Q: The target is Plasmid stabilization protein, from Verrucomicrobiota, with this sequence: MTREVRLSAQVIAFAKRLAPEPRRALKQGLKGLQQERGDIRALEANLSGYYRLRVGRHRIIFSYGADGAIDAVFIEERQLVYELFEAQFIKRLKS
The starting antibody's heavy and light chains, each numbered straight along its own sequence: VH: EVQLVESGGGLVQPGRSLRLSCAASGFTFDIYGMHWARQVPGKGLEWVSGIDVLDDSTEYADSVKGRFAMSRDNAKNSLYLEMNSLRTEDTALYYCAKNPGPNLSLAYSYMDVWGQGTTVTVSS VL: DIQMTQSPSSLSASVGDRVTITCRASQSISKRLSWYQQKPGKAPKLLINSASTLQSGVPPWFSGSGSGTDFTLTISSLQPEDFATYYCQQSNSDRYTFGQGTKVEIK
Nothing here was measured in a lab: the structures are modelled, and each effect is called from how a structure prediction model scores the interface. The first candidate has two edits, heavy Asp52 to Trp and heavy Tyr108 to Lys. Asp52 forms a salt bridge with the target's Lys27, and Tyr108 lies against the target's Thr2, Arg3, Glu4 and Gln34. Could this pair cost the binder some of its grip on the target?

A: Yes, the predicted grip loosens, and by a lot. Trp52 still lies against Lys27 but has no charge to pair with it, and Lys108 keeps only Glu4. The lost salt bridge and the lost aromatic contacts are both plausible causes, and the pair can't separate them. The parent sequence stays as it was.

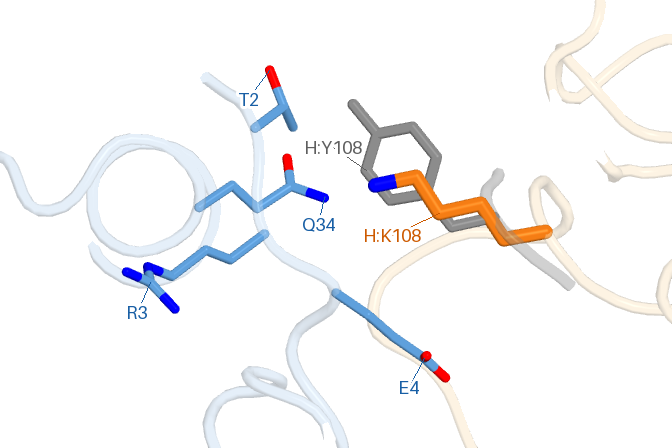
Heavy Tyr108 to Lys, with the old side chain in gray, the new one in orange and the target's Thr2, Arg3, Glu4 and Gln34 in blue. Each close-up shows one of several predicted models, with close polar atoms joined by dashes; the text counts only contacts that most of the models share.

Q: Next come three edits in one heavy-chain loop: Asp52 to Gly, Asp55 to Phe and Ser57 to Asp. All three old residues meet the target's Lys27, the two aspartates through salt bridges and Ser57 through a hydrogen bond. In which direction does this candidate push binding?

A: Sharply downward, by the prediction. The model doesn't settle on a reliable placement, so no new contacts can be read. A likely reason is that two negative charges facing Lys27 are gone and only one is added back, at 57. The parent sequence is unchanged.

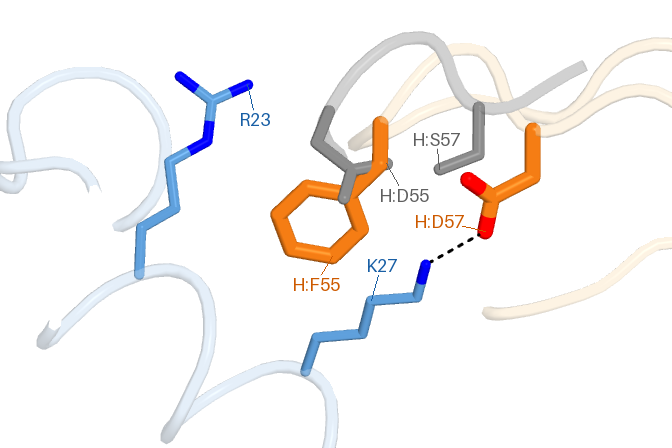
Heavy Asp55 to Phe and heavy Ser57 to Asp, near the target's Arg23 and Lys27.

Q: Now heavy Ile31 to Leu with light Tyr96 to Leu. Ile31 rests against the target's Ile12, while light Tyr96 has no steady contact with the target. Claim: this variant and the running best bind the target about equally. True or false?

A: False; the variant is predicted to bind better. Leu31 reaches the target's Ala9 as well as Ile12, and light Leu96 still has no steady contact. One greasy side chain replaces another on a greasy patch, so the extra contact at 31 may help, though the edits weren't tested apart. Both carry forward into the parent sequence.

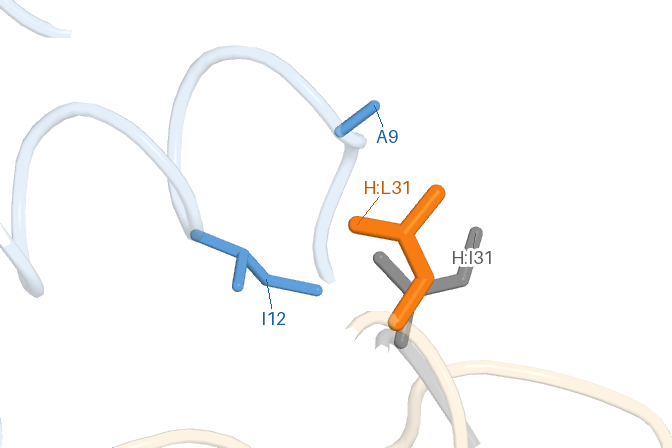
Heavy Ile31 to Leu, near the target's Ala9 and Ile12.

Q: From that new parent sequence, the edits are heavy Asp55 to Tyr and light Arg32 to Ser. Asp55 contacts the target's Lys27 and forms a salt bridge with it; light Arg32 hydrogen-bonds to the backbone of the target's Thr2. What's the verdict on this candidate?

A: Unfavourable, with much weaker binding expected. Again the model offers no dependable placement, so the new contacts are unknown. Tyr can't replace the negative charge that Asp55 sets against Lys27, which may explain much of the drop, but the light-chain edit could share the blame. Neither edit is kept.

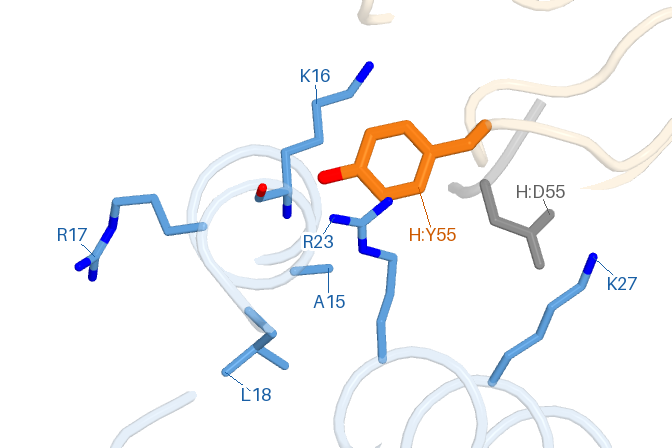
Heavy Asp55 to Tyr, laid onto the earlier design's pose, near the target's Ala15, Lys16, Arg17, Leu18, Arg23 and Lys27.

Q: Two heavy-chain leucines change next: Leu54 to Met and Leu104 to Ser. Leu54 sits against the target's Ala15 and Lys27. Leu104 shares a backbone-to-backbone hydrogen bond with the target's Val5 and is buried against Val5, Leu30, Lys31 and Gln34. Should I expect these edits to leave binding to the target intact, or change it?

A: Change it, for the worse, according to the prediction. The binder shifts on the target. Met54 finds Leu7, Leu26, Lys27 and Leu30, but Ser104 only grazes Val5 and Arg6, and neighbouring Pro102 and Asn103 lose their hydrogen bonds to Leu7 and Glu4. Ser is small and polar, a poor filler for a greasy site, though Met54 may contribute too. The parent sequence stays.

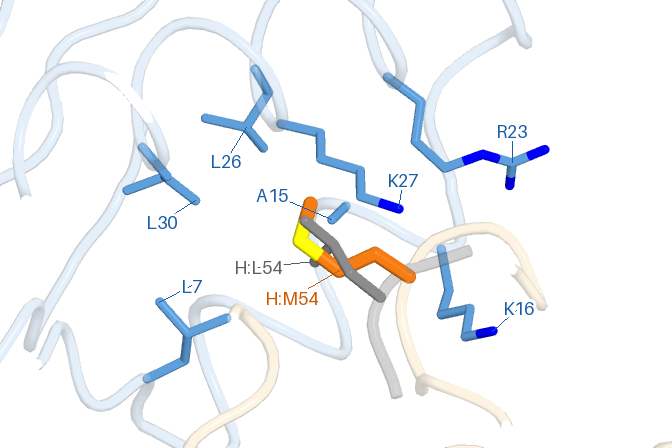
Heavy Leu54 to Met, near the target's Leu7, Ala15, Lys16, Arg23, Leu26, Lys27 and Leu30.

Q: The next candidate has heavy Pro102 to Gln and light Asn92 to Gly. Pro102 shares a backbone-to-backbone hydrogen bond with the target's Leu7 and touches Ile12. Light Asn92 has no steady contact. Kindly let me know what you would expect this pair to do to the strength of binding, if anything.

A: Probably strengthen it. Gln102 keeps both of proline's contacts, and its side chain adds a hydrogen bond to the backbone of Leu7. That extra bond is a reasonable explanation, since light Gly92 still makes no steady contact, but the edits came together. Both join the parent sequence.

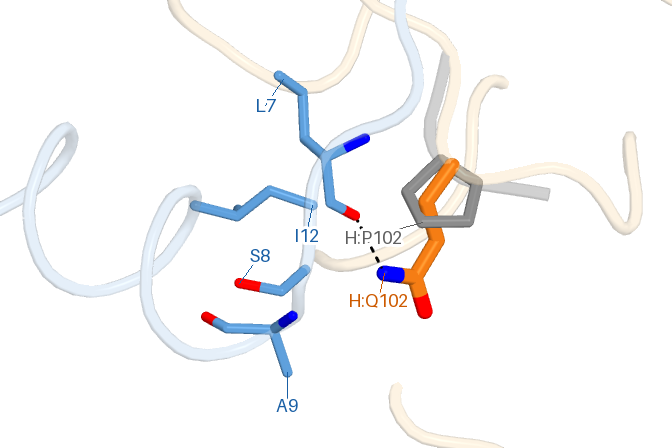
Heavy Pro102 to Gln, near the target's Leu7, Ser8, Ala9 and Ile12.

Q: Now heavy Leu31 to Tyr and heavy Leu104 to Pro. Leu31 covers the target's Ala9 and Ile12; Leu104 still has its backbone bond with Val5 and its contacts with Val5, Leu30, Lys31 and Gln34. Could these edits cost the binder some of its grip on the target?

A: No, the predicted grip stays about as before. Tyr31 keeps Ala9 and Ile12 and adds Lys16. Pro104 loses the backbone bond but still lies against Val5, Leu7, Leu30 and Lys31. Gln102's side-chain bond to Leu7 goes, while Asn103 gains one to the backbone of Val5. Gains and losses may roughly cancel. Neither edit is carried forward.

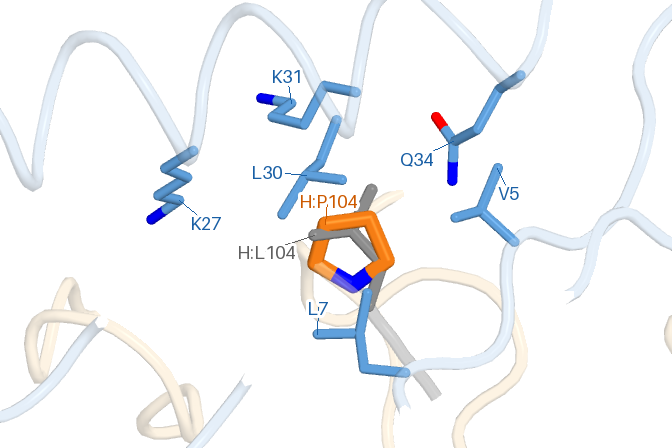
Heavy Leu104 to Pro, near the target's Val5, Leu7, Lys27, Leu30, Lys31 and Gln34.

Q: Position 104 changes again, heavy Leu104 to Gln, along with heavy Tyr108 to Ser. Leu104 has the contacts just described, and Tyr108 lies against the target's Glu4 and hydrogen-bonds to its backbone. In which direction does this candidate push binding?

A: Downward, the model predicts. The binder shifts: Gln104 now bonds backbone to backbone with Leu7 and touches Ile12, leaving its old greasy surroundings, and Ser108 has no steady contact. A polar side chain at 104 and a missing aromatic ring at 108 could each be at fault. The parent sequence is unchanged.

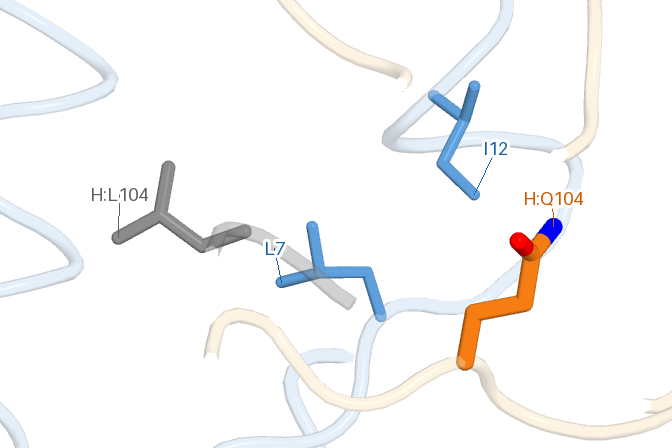
Heavy Leu104 to Gln, with the old binder laid onto the new pose, near the target's Leu7 and Ile12.

Q: Next, heavy Leu54 to Ile and heavy Ser57 to Ala. Leu54 touches the target's Ala15 and Lys27, and Ser57 hydrogen-bonds to Lys27. Claim: this variant and the running best bind the target about equally. True or false?

A: True, about equally, as far as the prediction goes. Ile54 reaches Leu7, Ala15, Arg23 and Lys27, whereas Ala57 has only a faint contact with Lys27 and no side-chain hydrogen bond. The wider contact at 54 may make up for the bond lost at 57. The parent sequence stays.

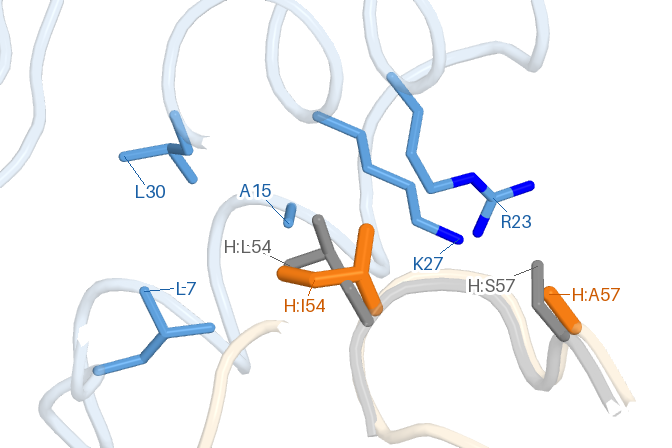
Heavy Leu54 to Ile and heavy Ser57 to Ala, near the target's Leu7, Ala15, Arg23, Lys27 and Leu30.

Q: Heavy Leu104 to Pro returns, this time with heavy Tyr108 to Trp. Leu104 holds Val5 by a backbone bond and sits among Val5, Leu30, Lys31 and Gln34; Tyr108 contacts and hydrogen-bonds Glu4. What's the verdict on this candidate?

A: Neutral. Predicted binding is about unchanged. Pro104 again gives up the backbone bond yet rests on Val5, Leu7, Leu30 and Lys31, and Trp108 still lies against Glu4. Both positions keep their general character, nonpolar at 104 and aromatic at 108, which may be why little changes. Neither edit is kept.

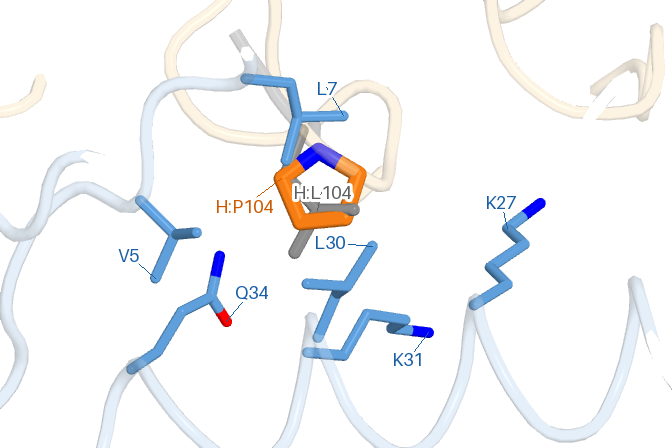
Heavy Leu104 to Pro, near the target's Val5, Leu7, Lys27, Leu30, Lys31 and Gln34.

Q: Three edits now: heavy Asp30 to Met, heavy Pro100 to Leu and light Arg32 to Tyr. Asp30 lies against the target's Lys16, Pro100 has no steady contact, and light Arg32 hydrogen-bonds to the backbone of Thr2. Should I expect them to leave binding to the target intact, or change it?

A: Change it, for the better, by the prediction. Met30 keeps Lys16 and adds Ala13. Leu100 still has no steady contact, and light Tyr32 merely brushes Glu4, so the bond to Thr2 is gone. Met's added nonpolar contact may help, but the three edits can't be told apart. All three enter the parent sequence.

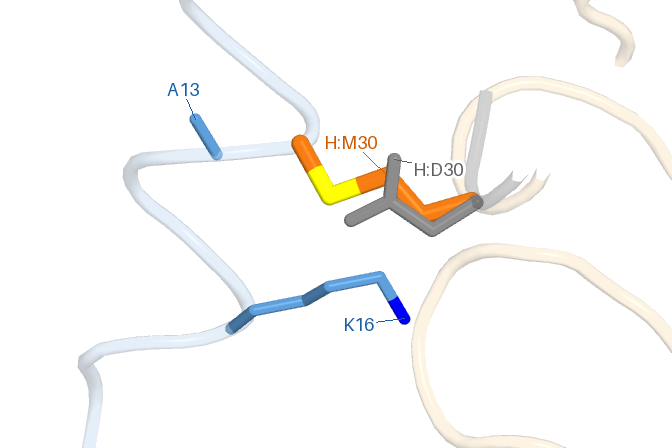
Heavy Asp30 to Met, near the target's Ala13 and Lys16.

Q: From there, the heavy-chain edits are Asp52 to Ser, Asn103 to Phe and Ser105 to Thr. Asp52 has its salt bridge with Lys27, Asn103 hydrogen-bonds to Glu4, and Ser105 makes slight contact with Gln34. Kindly let me know what you would expect this candidate to do to the strength of binding, if anything.

A: Probably weaken it, and heavily. Ser52 has no steady contact, Phe103 lies against Arg6 instead of bonding to Glu4, and Thr105 touches Lys31. Losing the charge pair with Lys27 and the polar link to Glu4 may both matter. The parent sequence is unchanged.

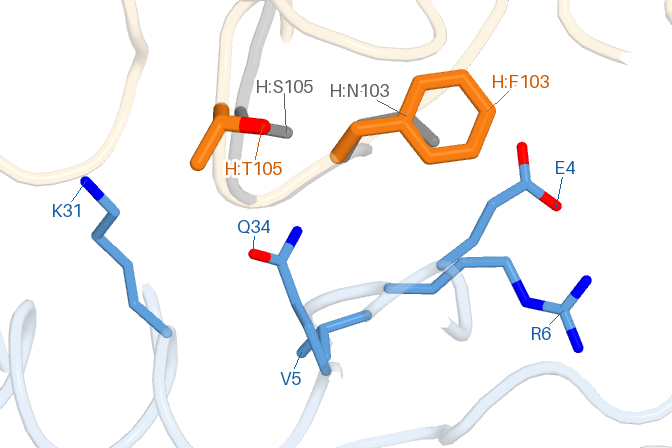
Heavy Asn103 to Phe and heavy Ser105 to Thr, near the target's Glu4, Val5, Arg6, Lys31 and Gln34.

Q: Now heavy Val53 to Phe and heavy Asn103 to Ile. Val53 touches the target's Ile12, and its backbone hydrogen-bonds to Lys16; Asn103 has its bond to Glu4. Could these edits cost the binder some of its grip on the target?

A: Yes, the predicted grip loosens greatly. Phe53 keeps both contacts and adds Leu7, so its contacts don't explain the drop. Ile103 only skims Glu4, Val5 and Arg6, and its side chain can't hydrogen-bond, which is the likelier clue. Neither edit is kept.

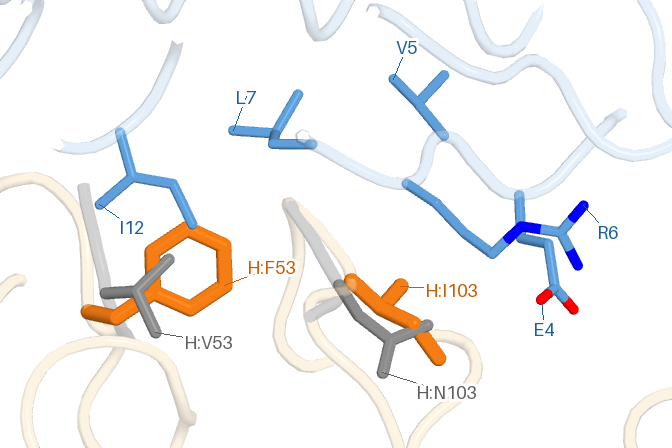
Heavy Val53 to Phe and heavy Asn103 to Ile, near the target's Glu4, Val5, Arg6, Leu7 and Ile12.

Q: Next are heavy Ser57 to Arg and heavy Ser105 to Tyr. Ser57 hydrogen-bonds to Lys27, and Ser105 just meets Gln34. In which direction does this candidate push binding?

A: Far downward, in the prediction. Arg57 makes only a weak contact with Lys27, while Tyr105 lies against Lys27 and Lys31. Arg57 brings a positive charge towards a positively charged lysine, a plausible reason, though Tyr105 may also disturb the fit. The parent sequence stays.

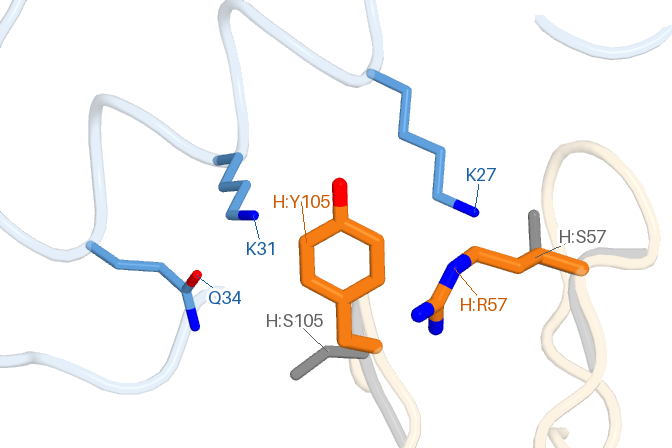
Heavy Ser105 to Tyr and heavy Ser57 to Arg, near the target's Lys27, Lys31 and Gln34.

Q: Three heavy-chain edits follow: Met30 to Asp, Gln102 to Phe and Ser105 to Thr. Met30 covers Ala13 and Lys16, Gln102 bonds to the backbone of Leu7 through both its backbone and its side chain, and Ser105 has its slight contact with Gln34. Claim: this variant and the running best bind the target about equally. True or false?

A: False; the variant is predicted to bind far worse. Asp30 keeps Lys16 but loses Ala13. Phe102 keeps the backbone bond and lies against Leu7 and Ile12, but has no side-chain bond, and Asn103 loses its bond to Glu4. Thr105 touches Lys31. The lost polar links may matter most, but blame can't be divided. None of the edits is kept.

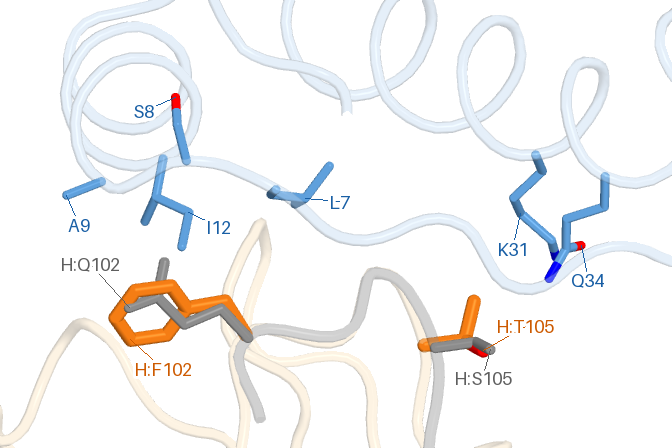
Heavy Gln102 to Phe and heavy Ser105 to Thr, near the target's Leu7, Ser8, Ala9, Ile12, Lys31 and Gln34.

Q: The next pair is heavy Ser105 to Ile and heavy Tyr108 to Phe. Ser105 is slightly in contact with Gln34, and Tyr108 rests against Glu4. What's the verdict on this candidate?

A: Neutral. Predicted binding is about the same. Ile105 lies against Lys31, and Phe108 keeps the contact with Glu4. Phe retains the aromatic ring and lacks only tyrosine's hydroxyl, which seems to matter little here. The parent sequence is unchanged.

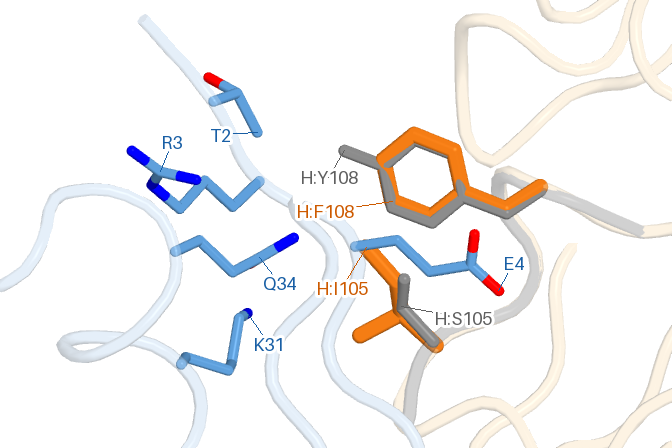
Heavy Tyr108 to Phe and heavy Ser105 to Ile, near the target's Thr2, Arg3, Glu4, Lys31 and Gln34.

Q: Which design is the overall best, then?

A: The one with heavy Met30, Leu31, Leu100 and Gln102, and light Tyr32, Gly92 and Leu96. It is predicted to bind far better than the starting antibody. Its heavy and light chains: VH: EVQLVESGGGLVQPGRSLRLSCAASGFTFMLYGMHWARQVPGKGLEWVSGIDVLDDSTEYADSVKGRFAMSRDNAKNSLYLEMNSLRTEDTALYYCAKNLGQNLSLAYSYMDVWGQGTTVTVSS VL: DIQMTQSPSSLSASVGDRVTITCRASQSISKYLSWYQQKPGKAPKLLINSASTLQSGVPPWFSGSGSGTDFTLTISSLQPEDFATYYCQQSGSDRLTFGQGTKVEIK

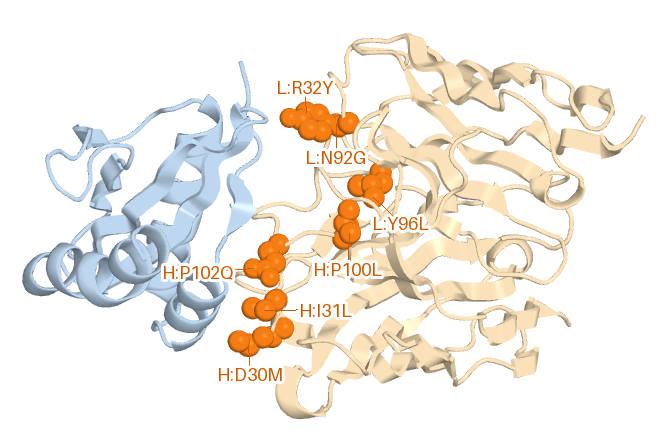
The whole final complex, with the target in pale blue, the binder in pale orange and the side chains that differ from the start as orange spheres.

Q: So what does this target want from a binder?

A: The predictions favor a heavy chain that does nearly all the work. Against the target's Lys27, keep acids at 52 and 55: every candidate that replaced either fell far, though always with other edits alongside. At 57, Ser or Ala looks acceptable, while Arg and Asp appeared only in poor company.

Against Ala9, Ile12, Ala13 and the nearby Lys16, favor nonpolar side chains at 30 and 31, such as Met and Leu; Tyr at 31 also seems tolerable. Val at 53 suits Ile12, and Leu or Ile works at 54.

Along the target's strand, Gln at 102 can hydrogen-bond to Leu7's backbone, and Asn at 103 to Glu4. Phe at 102, and Phe or Ile at 103, came only with large predicted losses. Position 104 wants a nonpolar side chain: Leu and Pro hold up, while Ser and Gln appeared in weaker candidates. At 108, keep an aromatic ring, since Tyr, Trp and Phe all serve, but Lys and Ser came with losses.

Position 105 remains unclear: Ile is tolerated, and Thr and Tyr were never tested apart from riskier edits. The light chain has little steady contact in the final model, so its edits can't be credited on their own. Above all, avoid giving up the negative charges that face Lys27.